# Side-chain choices in a minibinder against Na(+)-translocating NADH-quinone reductase subunit B

The target was Na(+)-translocating NADH-quinone reductase subunit B from Alteromonadaceae.

Target sequence: MDKFSYTQVCDAALDIDYLEVQSFEMSVYLVYLKAHGKAGFVYENDRPKRFFSTGQIREAFAHCQVAEAAMKHDSPYDEMIGNPPKGASQMTMPFSMQLPY

Starting binder sequence: GLDRLIENLEKILGNPDENLDEPLSPKKIKQLKKALDEFIEEMKNAKPGSPYGDAARLAKYVRHRADKKPITRRQLANVIEMLKNLRYFARKAQ

Co-folded model of the target and the binder:
């Protein structure tokens, strides 16, 4: 799995094929990117960069060209049946990079 | 509709920049549950995969979550942002 440096993202206008916002308890977000043949999370200081709102993500990537964006969100399925089935337990929705919307 | 839900949740939140780690009061949780229940019923026939269908799924998730754990002001603010994101796509589909 590749890694994208948050500093590099901030300093460069990347062409991003796919940006995925991963929501955890509606309070912490991680960002997964596909760009330039690489795929992986955005990192800062050797750990995945934590964002605390989608607005922070939109601002951080405002200078990038993002072809497609989605949000992957926690599902109540995990709380109802214990361990999630592979690929079925999370809610995915389209995500807009526009500021403000 | 979705506009009404967003407006109701914004009223429950109040100032979006203050006390984000504070849990919502029991009174505000009751107001939140009522707003979500009304929206879920209103959208019971929304097409799966549509922006309204996705908004209903999110509302059900938050409604269920509200019965299990405290909800912070940050979490409510983020739900509002997610609903506004879905509203953007709903408006583009028109």
């Amino acid at each position: 799995m590749d890694k994208f440096s948050y500093t590099q993202v901030c300093d460069a206008a990347l062409d991003i094929d796919y940006l995925e916002v991963q929501s955890f308890e509606m309070s912490v977000y991680l960002v997964y990117l596909k760009a330039h043949g690489k795929a992986g999370f955005v990192y800062e200081n050797d750990r995945p960069k934590r964002f605390f709102s989608t607005g922070q993500i939109r601002e951080a990537f405002a200078h990038c060209q993002v072809a497609e964006a989605a949000m992957k969100h926690d599902s109540p399925y995990d709380e109802m049946i214990g361990n999630p089935p592979k690929g079925a337990s999370q809610m995915t929705m389209p995500f807009s990079m526009q500021l403000p919307y | 509709g979705l506009d009404r839900l967003i407006e109701n949740l914004e009223k429950i939140l109040g100032n979006p920049d203050e006390n984000l780690d504070e849990p919502l009061s029991p009174k505000k949780i009751k107001q939140l549950k009522k707003a979500l229940d009304e929206f879920i019923e209103e959208m019971k026939n929304a097409k799966p995969g549509s922006p309204y269908g996705d908004a209903a799924r999110l509302a059900k998730y938050v409604r269920h979550r509200a019965d299990k754990k405290p909800i912070t002001r940050r979490q409510l603010a983020n739900v509002i942002e997610m609903l506004k994101n879905l509203r953007y796509f709903a408006r583009k589909a028109q």

All structures and binding outcomes described here were computed predictions, not measurements.

## Helix 4 and an outlying loop

Trial 1 made K84F + Y88Q in binder helix 4, where K84 lay against target Y101 and Y88 against target S96. The pair was predicted to impair binding and was set aside. F84 touched target P100 instead, and Q88 formed a hydrogen bond with S96. That bond may not have repaid the loss of a broad aromatic surface, although neither mutation was tested alone.

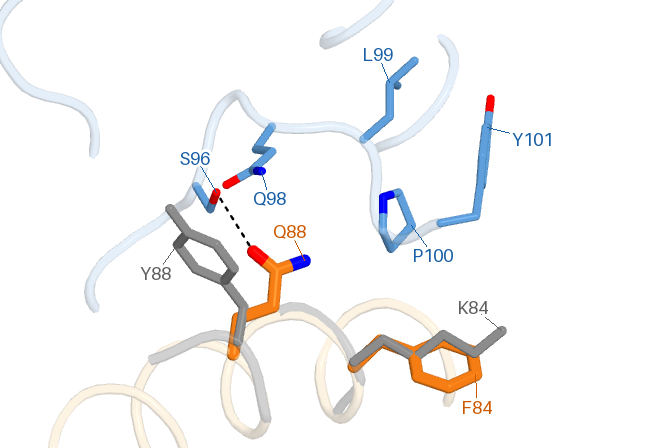
K84F + Y88Q near target S96, P100 and Y101, with old side chains in gray, new ones in orange and target residues in blue. Throughout, dashed lines are the polar contacts of just the one model drawn; only those that persist from model to model count as bonds in the text.

Trial 2 introduced D17Y at a binder loop position with no lasting target contact. The modelled interface improved, and this became the best design so far. Y17 also made no persistent contact, while binder E81 gained a hydrogen bond to the backbone of target G55. The contacts did not reveal how the loop could have had this effect.

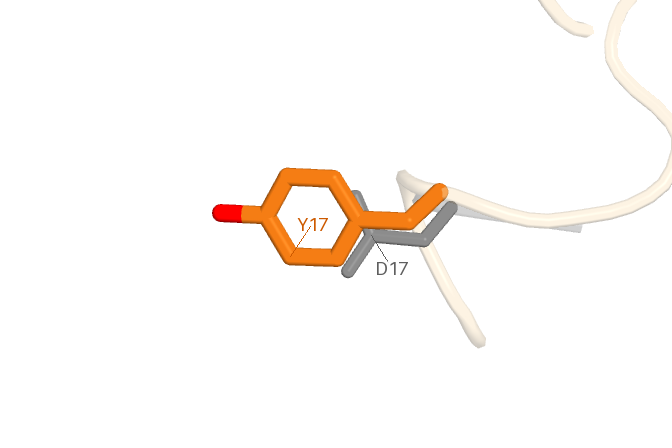
D17Y in the binder, with no target residue near enough to be shown.

Trial 3 tested N85W in helix 4. The asparagine had hydrogen-bonded to target R58 and the backbone of P94 and S96, while resting against F95. A large loss was predicted, and N85 was retained. The variant could not be placed reliably on the target. Tryptophan was probably too bulky for a site where a small amide both donated and accepted hydrogen bonds.

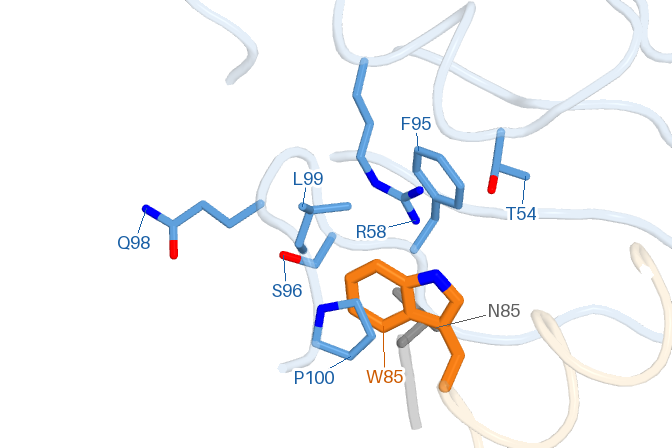
N85W among target R58, F95, S96 and P100.

## Helix 3 and the target's methionines

Trial 4 combined D54L + R65Y in binder helix 3. D54 had only grazed target residues M91 to P94, whereas R65 formed a salt bridge with target E25. The combination was predicted to be advantageous, and both mutations were carried forward. L54 settled against target M91 and M93, and Y65 hydrogen-bonded to E25 while lying against E25 and M26. Both plausibly offered the methionines a better nonpolar partner than a charged side chain had, but their contributions could not be separated.

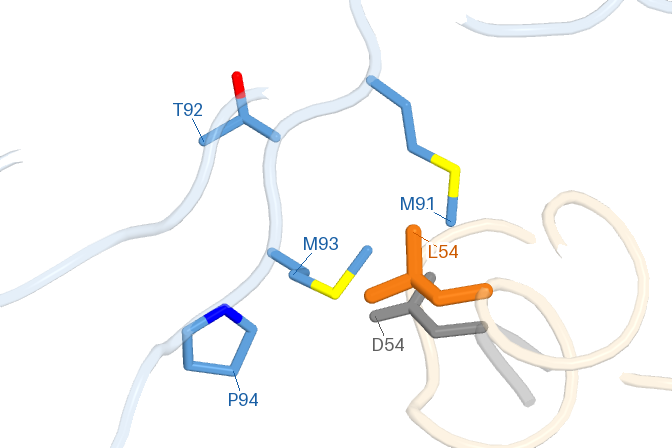
D54L beside target M91, T92, M93 and P94.

Trial 5 reversed a charge with R57E, at a binder position touching target M91. The mutation was predicted to be tolerated, with no clear gain, and was not adopted. E57 still touched M91, suggesting that this contact relied on the side chain's carbon atoms more than on its charge.

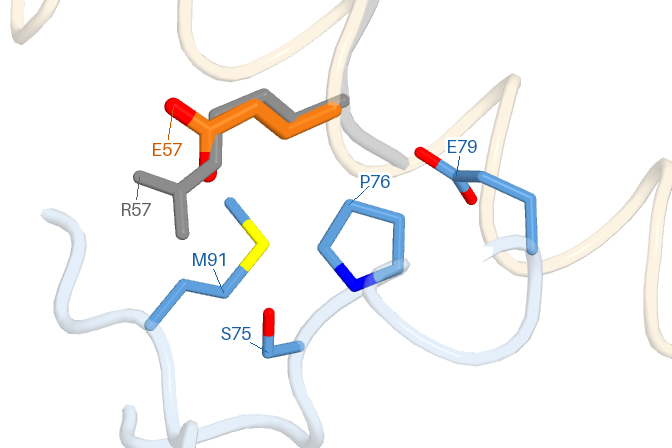
R57E near target P76, E79 and M91.

Trial 6 made Y61H + L86D. Binder Y61 had spanned target M26 and the stretch from H73 to P76, while L86 in helix 4 met target M93. The pair was predicted to be severely damaging and was discarded. No dependable bound arrangement emerged. Shrinking the ring could have cost packing, and burying a carboxylate beside methionine could have been costly too.

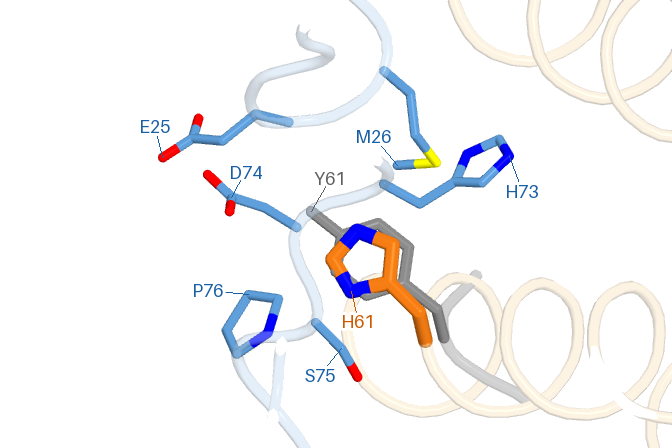
Y61H beside target M26, H73, D74 and P76.

## The surface around target H73 and M91 to S96

Trial 7 paired R57E + N85E. Binder R57 had touched target M91, and N85 had bonded to the backbone of target P94 and S96. The modelled interface deteriorated sharply, so neither mutation was kept. E57 stayed on M91. E85 formed a salt bridge with target R58 and held the bond to S96, but lost the one to P94; binder L54, Y65 and N78 also lost contacts. Because R57E alone had been neutral, N85E was the likely cause, perhaps because a carboxylate cannot donate a hydrogen bond as an amide does.

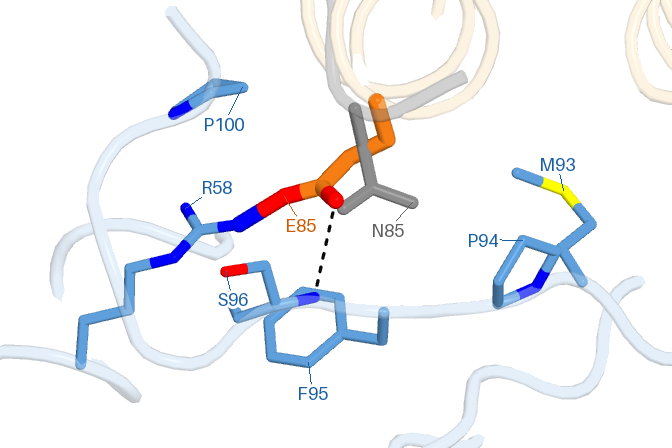
N85E among target R58, P94, F95 and S96.

Trial 8 tested F89H, where the binder's phenyl ring lay along target P94, F95 and S96. This was predicted to be harmful, and F89 stayed. Histidine reached the same residues, but its smaller, more polar ring presumably suited proline and phenylalanine less well.

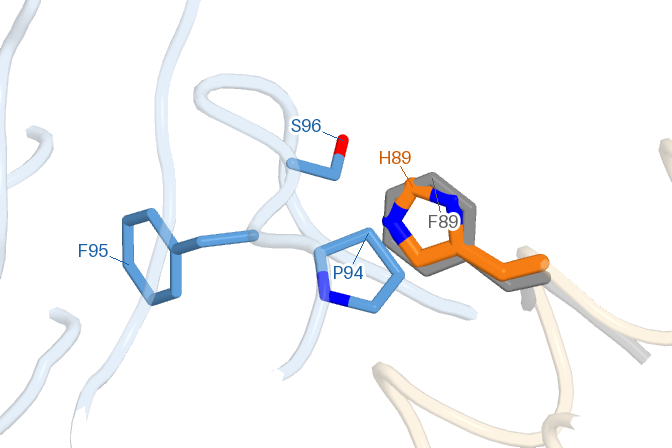
F89H alongside target P94, F95 and S96.

Trial 9 introduced R57K + L58K, replacing binder residues that touched target M91 and H73, respectively. Binding was predicted to be greatly impaired, and the pair was dropped. K57 remained on M91 and K58 hydrogen-bonded to H73, while binder M82 traded contact with target Y29 for M93. A charge in leucine's largely nonpolar surroundings seemed the likelier problem, though the trial did not isolate it.

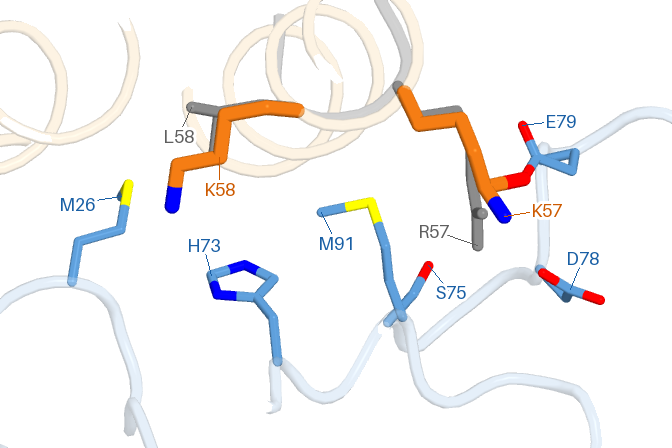
R57K + L58K near target M26, H73 and M91.

Trial 10 made A56G at a helix 3 position that had no regular contact with the target. It was predicted to be harmless but brought no advantage, leaving the best design so far unchanged. Glycine made no steady contact either, so the missing methyl group probably mattered little to the interface.

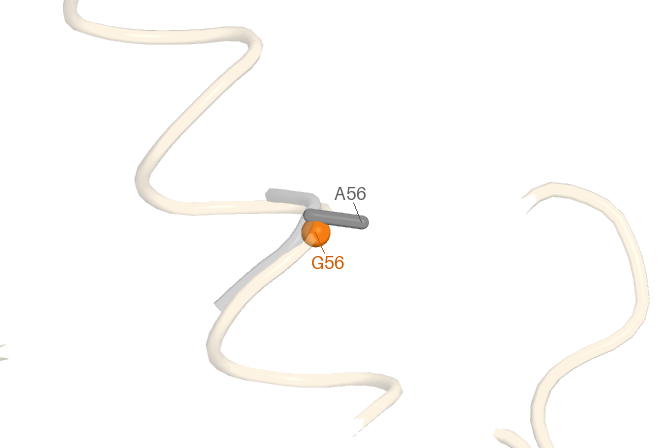
A56G in the binder, with no target residue close enough to appear.

Trial 11 replaced the binder's ring beside target P94, F95 and S96 through F89M. The result was a predicted loss, and phenylalanine was retained. Methionine, like histidine, preserved the same neighbors. Together the two variants suggested that this site preferred a side chain both aromatic and nonpolar.

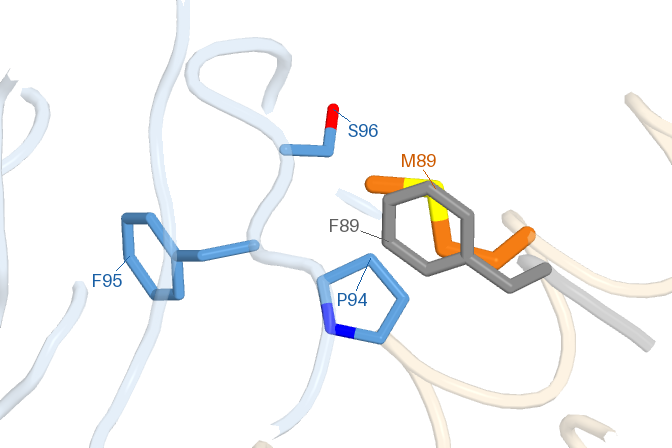
F89M next to target P94, F95 and S96.

## The polar patches at target E79 and T54

Trial 12 combined R57E + H64L. Binder R57 had rested on target M91, and H64 had lacked a consistent target partner. The pair was predicted to improve binding and entered the best design so far. E57 kept its contact, L64 lightly brushed target P76 and E79, and binder L58 now met M91. Binder E81 also regained its bond to target G55, lost in trial 4. Given the neutral result for R57E alone, the gain probably came from H64L or its combination with E57, although the faint contacts of L64 did not fully explain it.

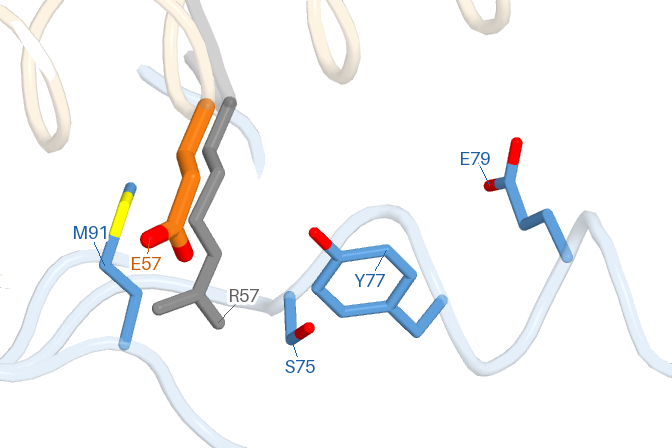
R57E near target S75, Y77, E79 and M91.

Trial 13 made K68S + E81R. Binder K68 had scarcely reached target E79, whereas E81 hydrogen-bonded to the target's T54 side chain and the backbone of T54 and G55. The predicted loss was large, and the variant was rejected. S68 had no stable contact, R81 only skimmed target S53 and T54, and binder Y65 lost its bond to target E25. A long, positive side chain may have fitted poorly near target R58, but K68S could also have contributed.

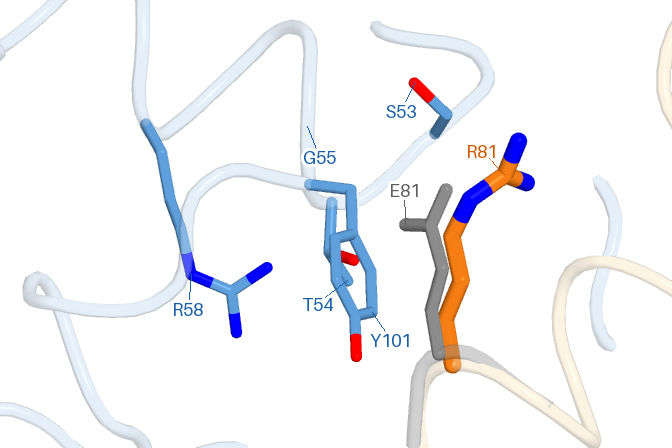
E81R beside target S53, T54, G55 and R58.

Trial 14 tested L58T + E81M, altering the binder's leucine on target M91 and its glutamate bonded to T54 and G55. The modelled interface fared about the same, and the pair was not carried forward. T58 made only glancing contact with target H73, M91 and M93, while M81 lay against target P100. The glutamate's hydrogen bonds thus appeared replaceable, possibly because new nonpolar packing compensated.

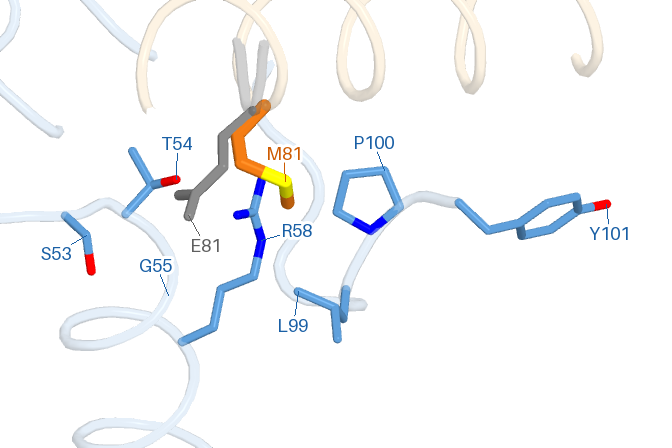
E81M near target T54, G55 and P100.

## The nonpolar contacts at target M93 and M26

Trial 15 introduced L86D + F89Y, where binder L86 met target M93 and F89 covered P94 to S96. The mutations were predicted to be very harmful and were not kept. As in trial 6, the binder had no reliable placement. The shared L86D pointed to a penalty for charge beside M93, although it was never tested alone.

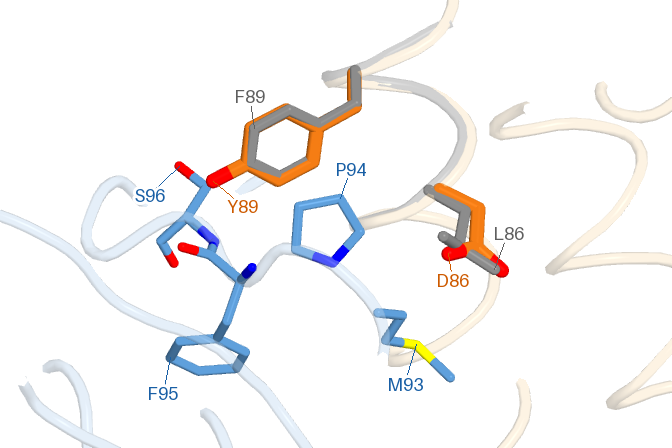
L86D + F89Y overlaid on the earlier design's pose, beside target M93, P94, F95 and S96.

Trial 16 made V62M + K84F. Binder V62 had just reached target M26, and K84 by then rested on target P100. The modelled interface deteriorated, so the best design so far stood. M62 pressed against M26, and F84 touched P100 and Y101. However, binder M82 lost contact with M26, and Y65 and E81 lost bonds to target E25 and G55, respectively. The added bulk may have disturbed existing interactions, with neither mutation clearly responsible.

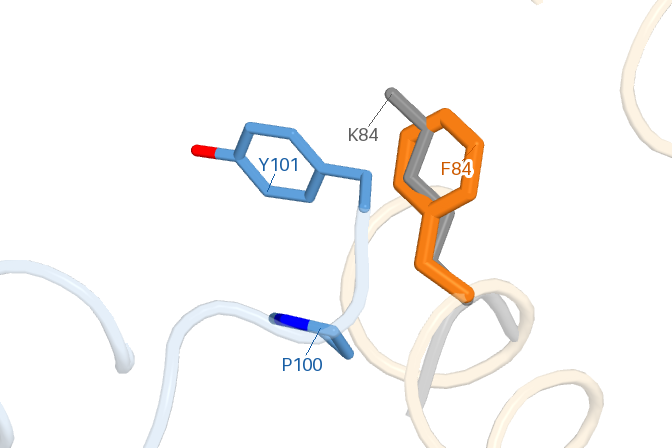
K84F beside target P100 and Y101.

Trial 17 tested Y61N, replacing the binder ring that touched target M26, H73, D74 and P76. It was predicted to impair binding, and tyrosine was retained. N61 hydrogen-bonded to H73 and still touched P76, but no longer reached M26 or D74. The new bond apparently did not make up for the ring's broad coverage.

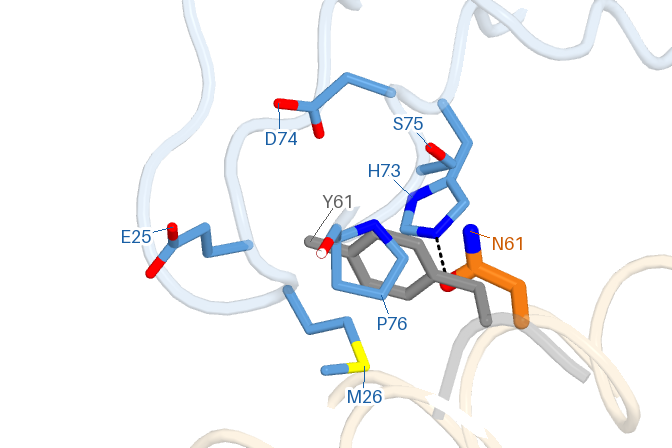
Y61N among target M26, H73, D74 and P76.

## The interface as a whole

The best design overall came from trial 12 and carried D17Y + D54L + R57E + H64L + R65Y. It was predicted to bind far better than the starting design, and its interface was modelled with confidence.

Final binder sequence: GLDRLIENLEKILGNPYENLDEPLSPKKIKQLKKALDEFIEEMKNAKPGSPYGLAAELAKYVRLYADKKPITRRQLANVIEMLKNLRYFARKAQ

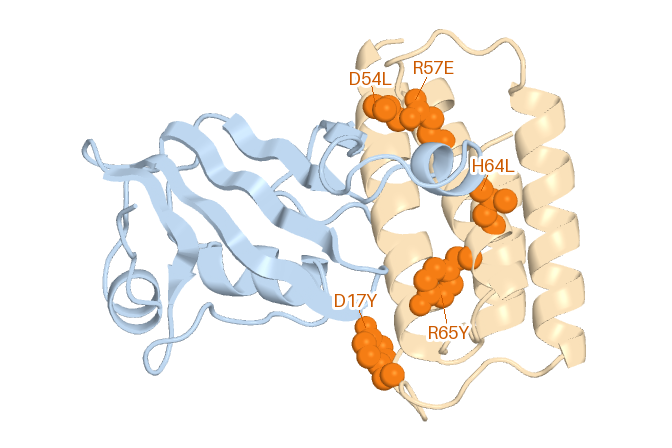
The final complex, with the target in pale blue, the binder in pale orange and side chains that differ from the start as orange spheres.

The predictions favored a binder that covered target M26, M91 and M93 with nonpolar surface from helices 3 and 4. Binder L54, L58, V79, M82 and L86 supplied aliphatic packing, while Y61 and Y65 laid rings against M26. Position 89 was best served by phenylalanine along target P94 to S96. Among polar binder positions, 85 favored a small amide that could bond to the target backbone. Q75, N78 and E81 also made backbone bonds, though the first two went untested and position 81 accepted methionine alongside L58T. Position 57 tolerated either charge, and Y17 and L64 accompanied gains that the contacts left largely unexplained.

The predictions argued against tryptophan or glutamate at binder position 85 and smaller replacements for the rings at 61 and 89. On the weaker evidence of paired mutations, they also disfavored lysine at 58, arginine at 81, phenylalanine at 84 and aspartate at 86.